# Reshaping a minibinder against a Trm112 family protein

The target was a Trm112 family protein from Flavobacteriales, possibly a single domain of the full protein. Its binding site combined the N-terminal helix and adjoining loop with strand residues and a largely hydrophobic stretch in the middle of the chain.

Target sequence: MQKLMLNKLCCPMDKSELHIEIYKEDETGEVLEGMMTCPDCKRYYPIIYSIPIMTPDDYRQKELEAPMLKRWGLEMDASKPETFQLASSSHVAIEK

The starting minibinder, 94 residues long: QNAVDLIEELVEKFNFSERQKRIIYKVIRIAKEGYEKFSKKVIEYIKKNEDKLTKKERKLIEDVYFLLNSPGSFKSYKEYLKFAIKILKEYANQ

Predicted starting complex, target first:
Amino acid sequence: MQKLMLNKLCCPMDKSELHIEIYKEDETGEVLEGMMTCPDCKRYYPIIYSIPIMTPDDYRQKELEAPMLKRWGLEMDASKPETFQLASSSHVAIEK
Amino acid sequence: QNAVDLIEELVEKFNFSERQKRIIYKVIRIAKEGYEKFSKKVIEYIKKNEDKLTKKERKLIEDVYFLLNSPGSFKSYKEYLKFAIKILKEYANQ
Repeated sequence: MQKLMLNKLCCPMDKSELHIEIYKEDETGEVLEGMMTCPDCKRYYPIIYSIPIMTPDDYRQKELEAPMLKRWGLEMDASKPETFQLASSSHVAIEK
Repeated sequence: QNAVDLIEELVEKFNFSERQKRIIYKVIRIAKEGYEKFSKKVIEYIKKNEDKLTKKERKLIEDVYFLLNSPGSFKSYKEYLKFAIKILKEYANQ
């Protein structure tokens, strides 16, 4: 997904502007792997294999997402399993 | 649903190549099989055909997937519609 397109997206729950972190891009600057987070509702929307995963909760596939979160040093908040929010300690793991 | 109908309508209005139409309708067919596994099946489709797809064709798959999956990620339906028309028209014009 092109960065310019990602910057136009908003949180599907509250329309807030998303914070975007890029983990992998190709030689043209296309985002292959990344994470979008809503600053208001704290929900996360991963980018996996160039695909932003912004589907409704019932269609989200934890089996697809969990290995990628682990690769990025992130973890789903286990205390809120149905909300797709990151564990607070996950952000510290990236800043080593 | 509404996103599928929109994309099918735009495919009829714009001059896509037969290969582009085949790609677009493949992604639509995956969506019609159920949104439950849509993301996973699209990723599998890209991975299995990675050697046979040009960069533009791969981006077409990604953009059609996104249009089908993310109408709610725009500020309004008007913004979504403008985006969908612009993106698909660019592929049709090459």

All structures and binding effects described here were inferred by computation, and none was measured. Each design was made from the best sequence up to that point, called the parent sequence, and substitutions always refer to the binder.

## Design 1: I43A/K75R/F83A

I43A/K75R/F83A was computed to be neutral. Alanine gave up the packing of I43 against target I48, Y49 and L64, the pose shifted, and neighboring binder residues lost hold of target Y49. A83 still reached target M5, while R75 gained packing on target C10 and a hydrogen bond to the target's K15 backbone. Gains may have offset losses, and the parent sequence stayed.

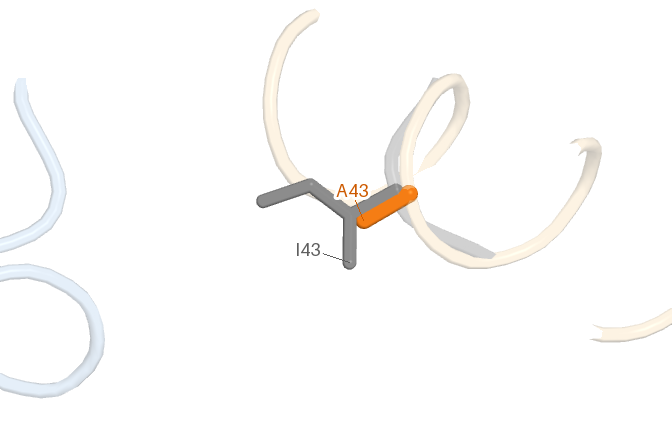
I43A, with the old binder laid onto the new pose and no target residue near enough to draw; close-ups show old side chains in gray, new ones in orange and target residues in blue. Dashes in these pictures mark polar contacts in a single prediction; the text follows the consensus of the predictions, so the two can differ.

## Design 2: K75P

K75P left predicted binding about the same and was not kept. Like the lysine before it, this loop proline only grazed target C10 and K15, and it also brushed target K8. The lysine had apparently contributed little.

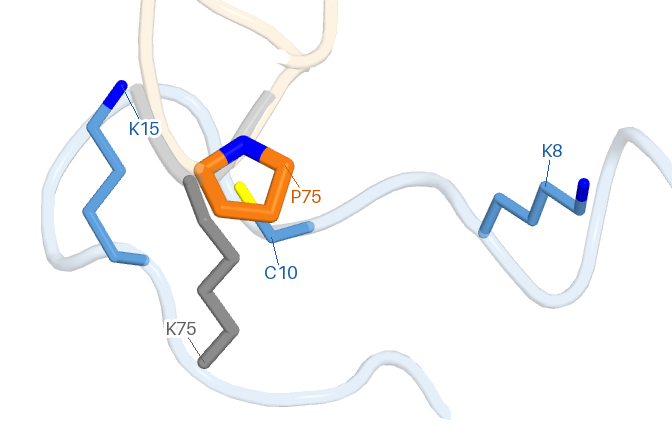
K75P beside target K8, C10 and K15.

## Design 3: K40Q

With K40Q, the modelled interface was no better or worse. On helix 3, glutamine turned a marginal contact with target Q61 into a hydrogen bond, while binder K59 stopped packing against target E30. Surface hydrogen bonds compete with water, which may explain the lack of benefit. The lysine stayed.

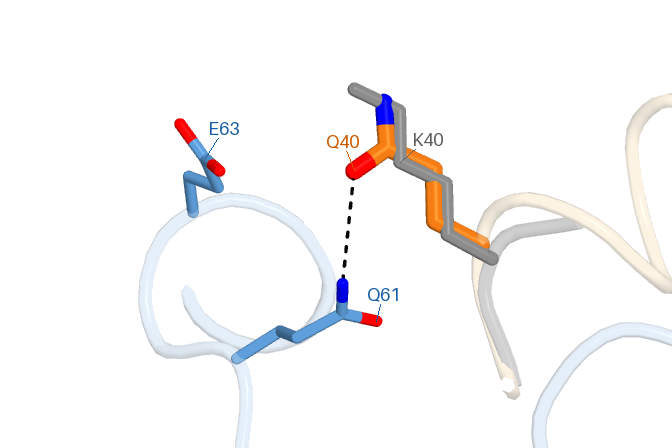
K40Q with target Q61 and E63.

## Design 4: F74L

F74L made no appreciable difference to predicted binding and was set aside. The smaller loop residue rested on target K8 instead of L9, and binder F66 lost contact with target P52. The backbone hydrogen bond to target K15, which needs no aromatic ring, survived.

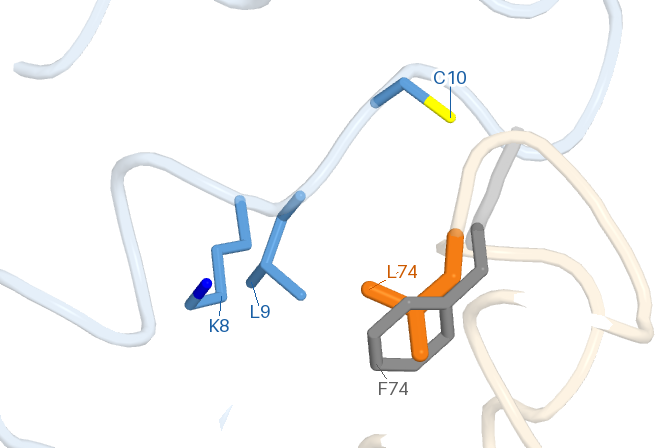
F74L near target K8, L9 and C10.

## Design 5: I43Q/K59R/K75E

The I43Q/K59R/K75E design was predicted to bind more weakly and was dropped. It could not be placed reliably on the target, so its contacts were unknown. In the parent sequence, I43 lay against target I48, Y49 and L64, and K59 formed a salt bridge with target E30. A polar glutamine in that hydrophobic patch was one plausible cost, but no substitution was tested alone.

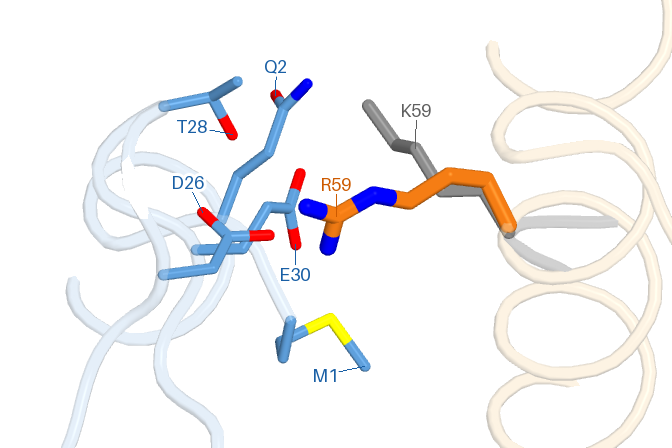
K59R, with the variant laid onto the earlier design's pose, near target M1, Q2, D26, T28 and E30.

## Design 6: Y65F

Y65F was neutral in the model and was not adopted. Without its hydroxyl, this helix 4 ring still lay on target I51 and also reached target I53. Elsewhere, contacts with target Y49 were rearranged and packing on target E30 was lost, perhaps cancelling any gain.

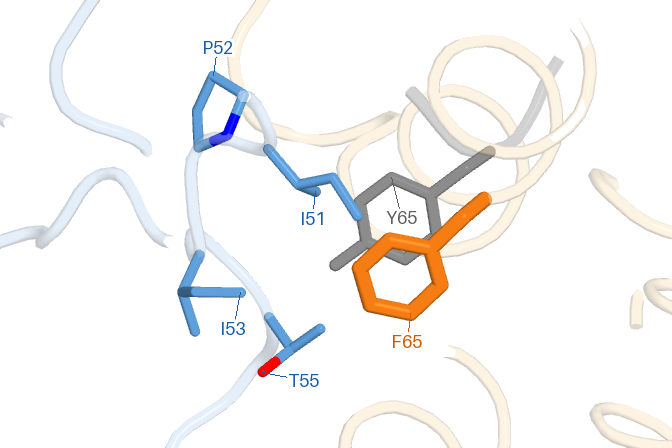
Y65F alongside target I51, P52, I53 and T55.

## Design 7: S73R

Predicted binding held level with S73R. The loop serine had paired backbone to backbone with target C10 and touched target M54. Arginine instead lay across target L9, C10 and P12 and hydrogen-bonded to the target's M54 backbone, while binder K59 lost its salt bridge. This looked like an even trade, and serine remained.

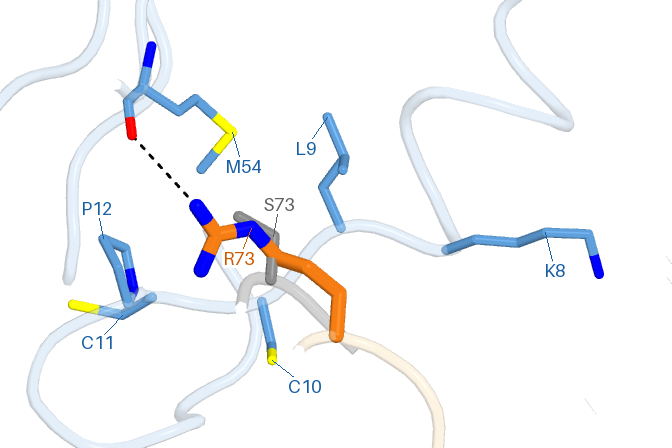
S73R among target K8, L9, C10, C11, P12 and M54.

## Design 8: N69T

N69T was computed to be favorable and entered the parent sequence. Both residues packed against target T55 from helix 4, but binder Y65 now also hydrogen-bonded to the backbone of target P52. Threonine, branched and carrying a methyl group, may have fitted this largely nonpolar stretch better than an amide did.

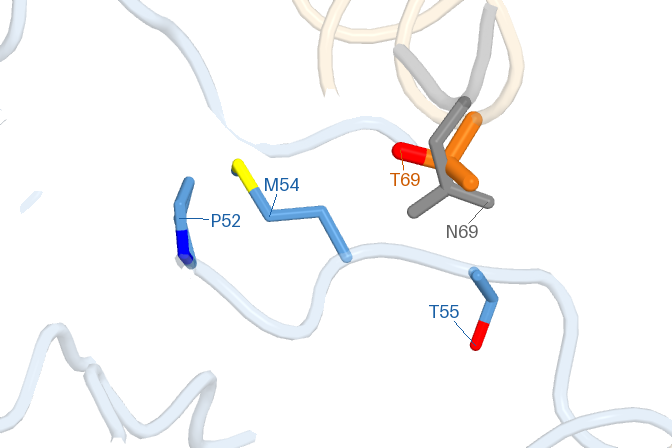
N69T with target P52, M54 and T55.

## Design 9: K55Y

K55Y neither helped nor hurt predicted binding, so lysine was retained. Its salt bridge from helix 4 to target D26 gave way to glancing contacts with target Q2, T28 and E30. Binder Y65 lost its new hydrogen bond, and binder F66 gained packing on target M54. The salt bridge appeared dispensable here.

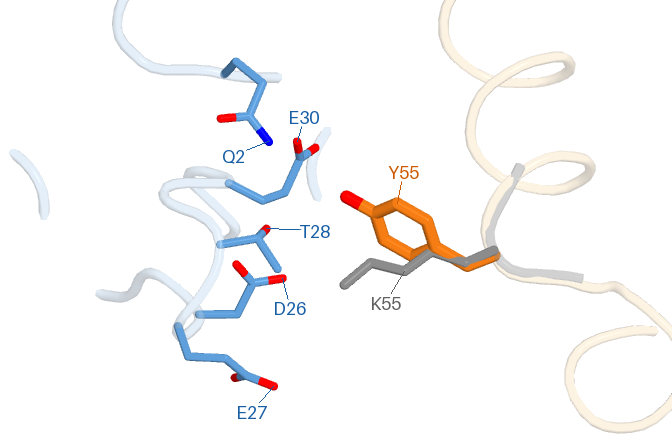
K55Y near target Q2, D26, E27, T28 and E30.

## Design 10: I46L

With I46L, the modelled interface improved, and the substitution was carried forward. Isoleucine on helix 3 had packed against target Y49, whereas leucine reached target I51 as well. Moving the branch one carbon outward probably suited the shape of this hydrophobic patch. Binder K55 also gained a hydrogen bond to target T28, although the bond from binder Y65 to target P52 disappeared.

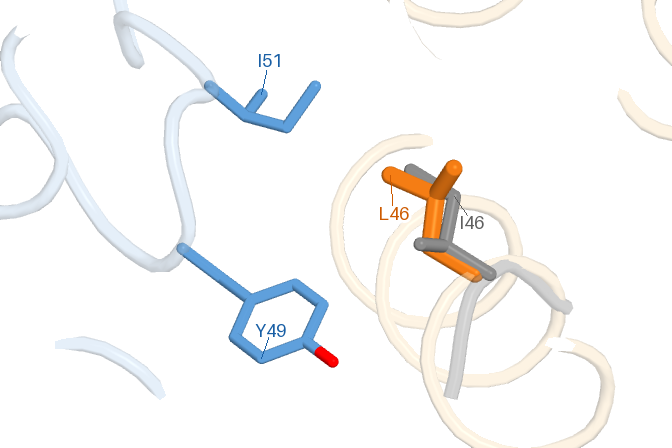
I46L beside target Y49 and I51.

## Design 11: K40R/E50R/K59R

The K40R/E50R/K59R design was predicted to bind more tightly and became the parent sequence. K59 had by now been only skimming target Q2 and E30, but R59 formed a salt bridge with E30 and a hydrogen bond to target T28. R40 stayed peripheral, and R50 lost the glutamate's hydrogen bond to target Y49. Binder E62 and Y65 gained packing on target S50 and P52, respectively.

Arginine's broad, charged tip can engage neighboring polar groups at once, making R59 an attractive explanation, though the credit belonged to the set.

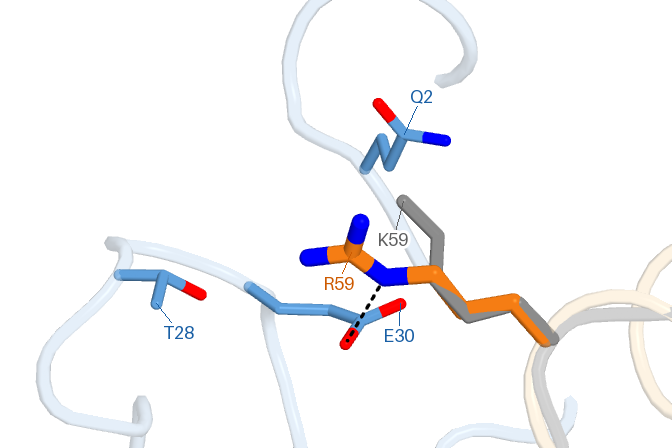
K59R with target Q2, T28 and E30.

## Design 12: S39D

S39D had essentially no computed effect and was left behind. Serine on helix 3 had hardly met the target. Aspartate packed against target I53 but brought its negative charge near target E65, so repulsion may have offset the closer fit.

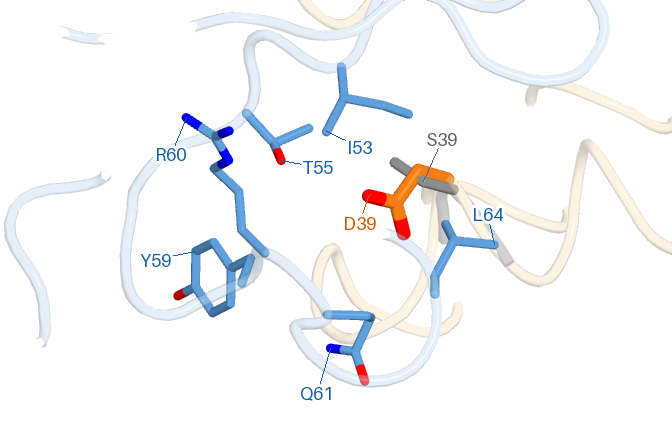
S39D among target I53, T55, Y59, R60, Q61 and L64.

## Design 13: F66L

F66L improved the modelled interface and was kept. From helix 4, phenylalanine had covered target M1, M5, L9 and P52, while leucine retained only M1 and L9. However, binder R59, E62 and S73 gained packing on target Q2, M1 and L9, respectively, and binder K86 no longer sat near the like-charged target K8. The smaller side chain may have let its surroundings settle more comfortably.

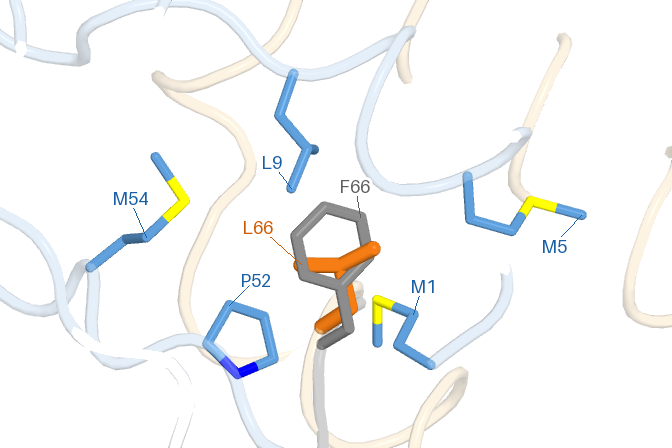
F66L facing target M1, M5, L9, P52 and M54.

## Design 14: L46F/D63W/F74I

With L46F/D63W/F74I, the modelled interface deteriorated sharply, and the design was discarded. F46 held target I51 but lost Y49, while W63 gained packing on target M5. I74 lost both the packing on target L9 and the backbone hydrogen bond to target K15. Binder K55 also let go of target D26 and T28, although binder R50 picked up D26.

Leucine had been tolerated at binder position 74, so isoleucine's branching next to the backbone may have disturbed the loop. Either new aromatic residue could also have been responsible.

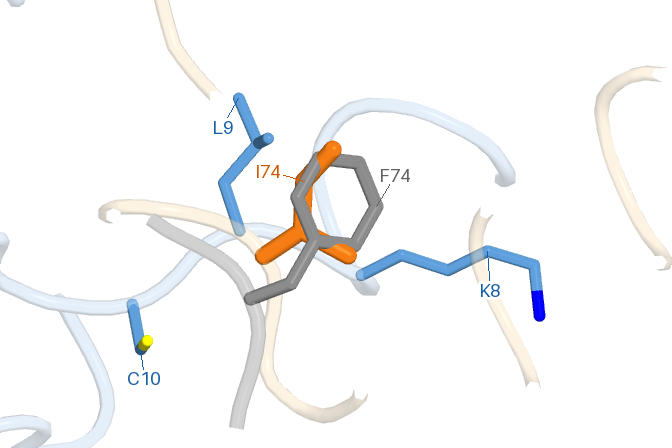
F74I near target K8, L9 and C10.

## Design 15: Y80W

Y80W was computed to be neutral and was not retained. Neither aromatic residue made lasting contact with the target from this position on helix 5. Added packing elsewhere, on target M5 and P52, brought no overall gain.

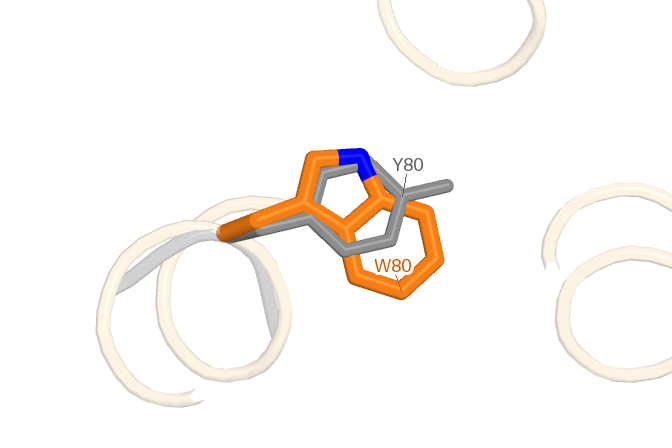
Y80W, with no target residue close enough to draw.

## Design 16: E36K/K37L/Y65H

E36K/K37L/Y65H was computed to be favorable, and all three joined the parent sequence. Their contacts hardly changed: K36 kept a backbone hydrogen bond to target Q61, L37 only brushed that residue, and H65 remained on target I51. Binder D63 and I87 gained packing on target M5, while some packing on target M1 and M54 was lost. These contacts did not clearly explain the improvement.

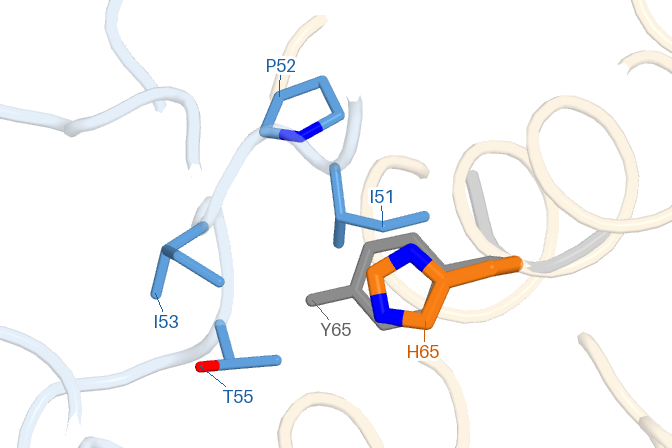
Y65H alongside target I51, P52, I53 and T55.

## Design 17: D63N

The D63N design was predicted to bind more weakly, so aspartate stayed. D63 had packed against target M5 from helix 4, whereas asparagine made only faint contact with target M1 and M5. Their similar size suggested that charge or hydrogen bonding mattered, although no salt bridge accounted for it.

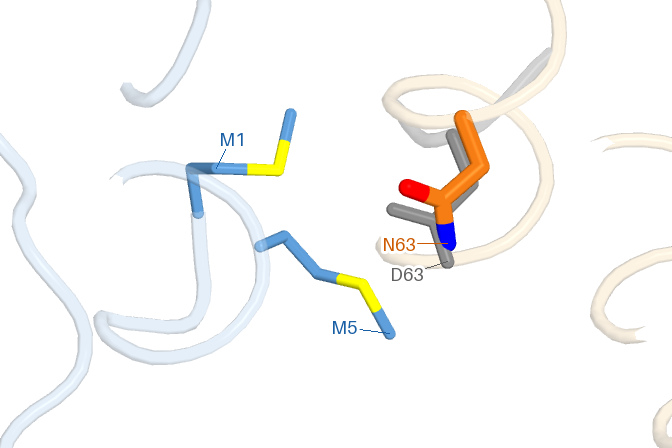
D63N with target M1 and M5.

## The final design and what this target wants

Design 16 was the best overall, with a confidently modelled interface and far better predicted binding than the start. It carried E36K/K37L/K40R/I46L/E50R/K59R/Y65H/F66L/N69T.

Final sequence: QNAVDLIEELVEKFNFSERQKRIIYKVIRIAKEGYKLFSRKVIEYLKKNRDKLTKKERRLIEDVHLLLTSPGSFKSYKEYLKFAIKILKEYANQ

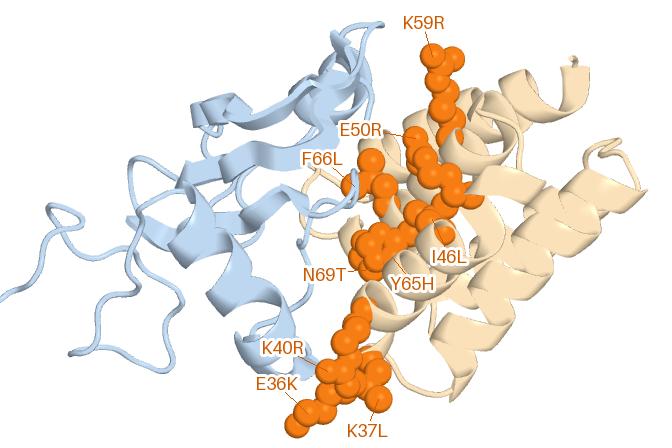
The final complex, with the target in pale blue, the binder in pale orange and side chains that differ from the start as orange spheres.

The predictions favored hydrophobic side chains of the right shape over sheer bulk. Binder I43 and L46 covered the patch formed by target I48, Y49, I51 and L64, while binder L66, F74, F83 and I87 gathered around target M1, M5 and L9. The clearest preferences, each isolated by a single substitution, were leucine at binder positions 46 and 66 and threonine at 69, against target T55.

Around those patches, the favored design placed positive K55 and R59 opposite the target's acidic D26 and E30, and its loop at 72 to 74 made backbone hydrogen bonds to target C10 and K15. R59 and H65 were supported only as members of combinations, and binder positions 39, 40 and 80 tolerated the single changes tried.

The predictions argued against replacing binder D63 with asparagine. They also disfavored I43Q/K59R/K75E and, most strongly, L46F/D63W/F74I. Although those sets isolated no cause, they suggested caution with polar groups in the hydrophobic patch, added aromatic bulk, and side chains that disturb the loop's backbone bonds.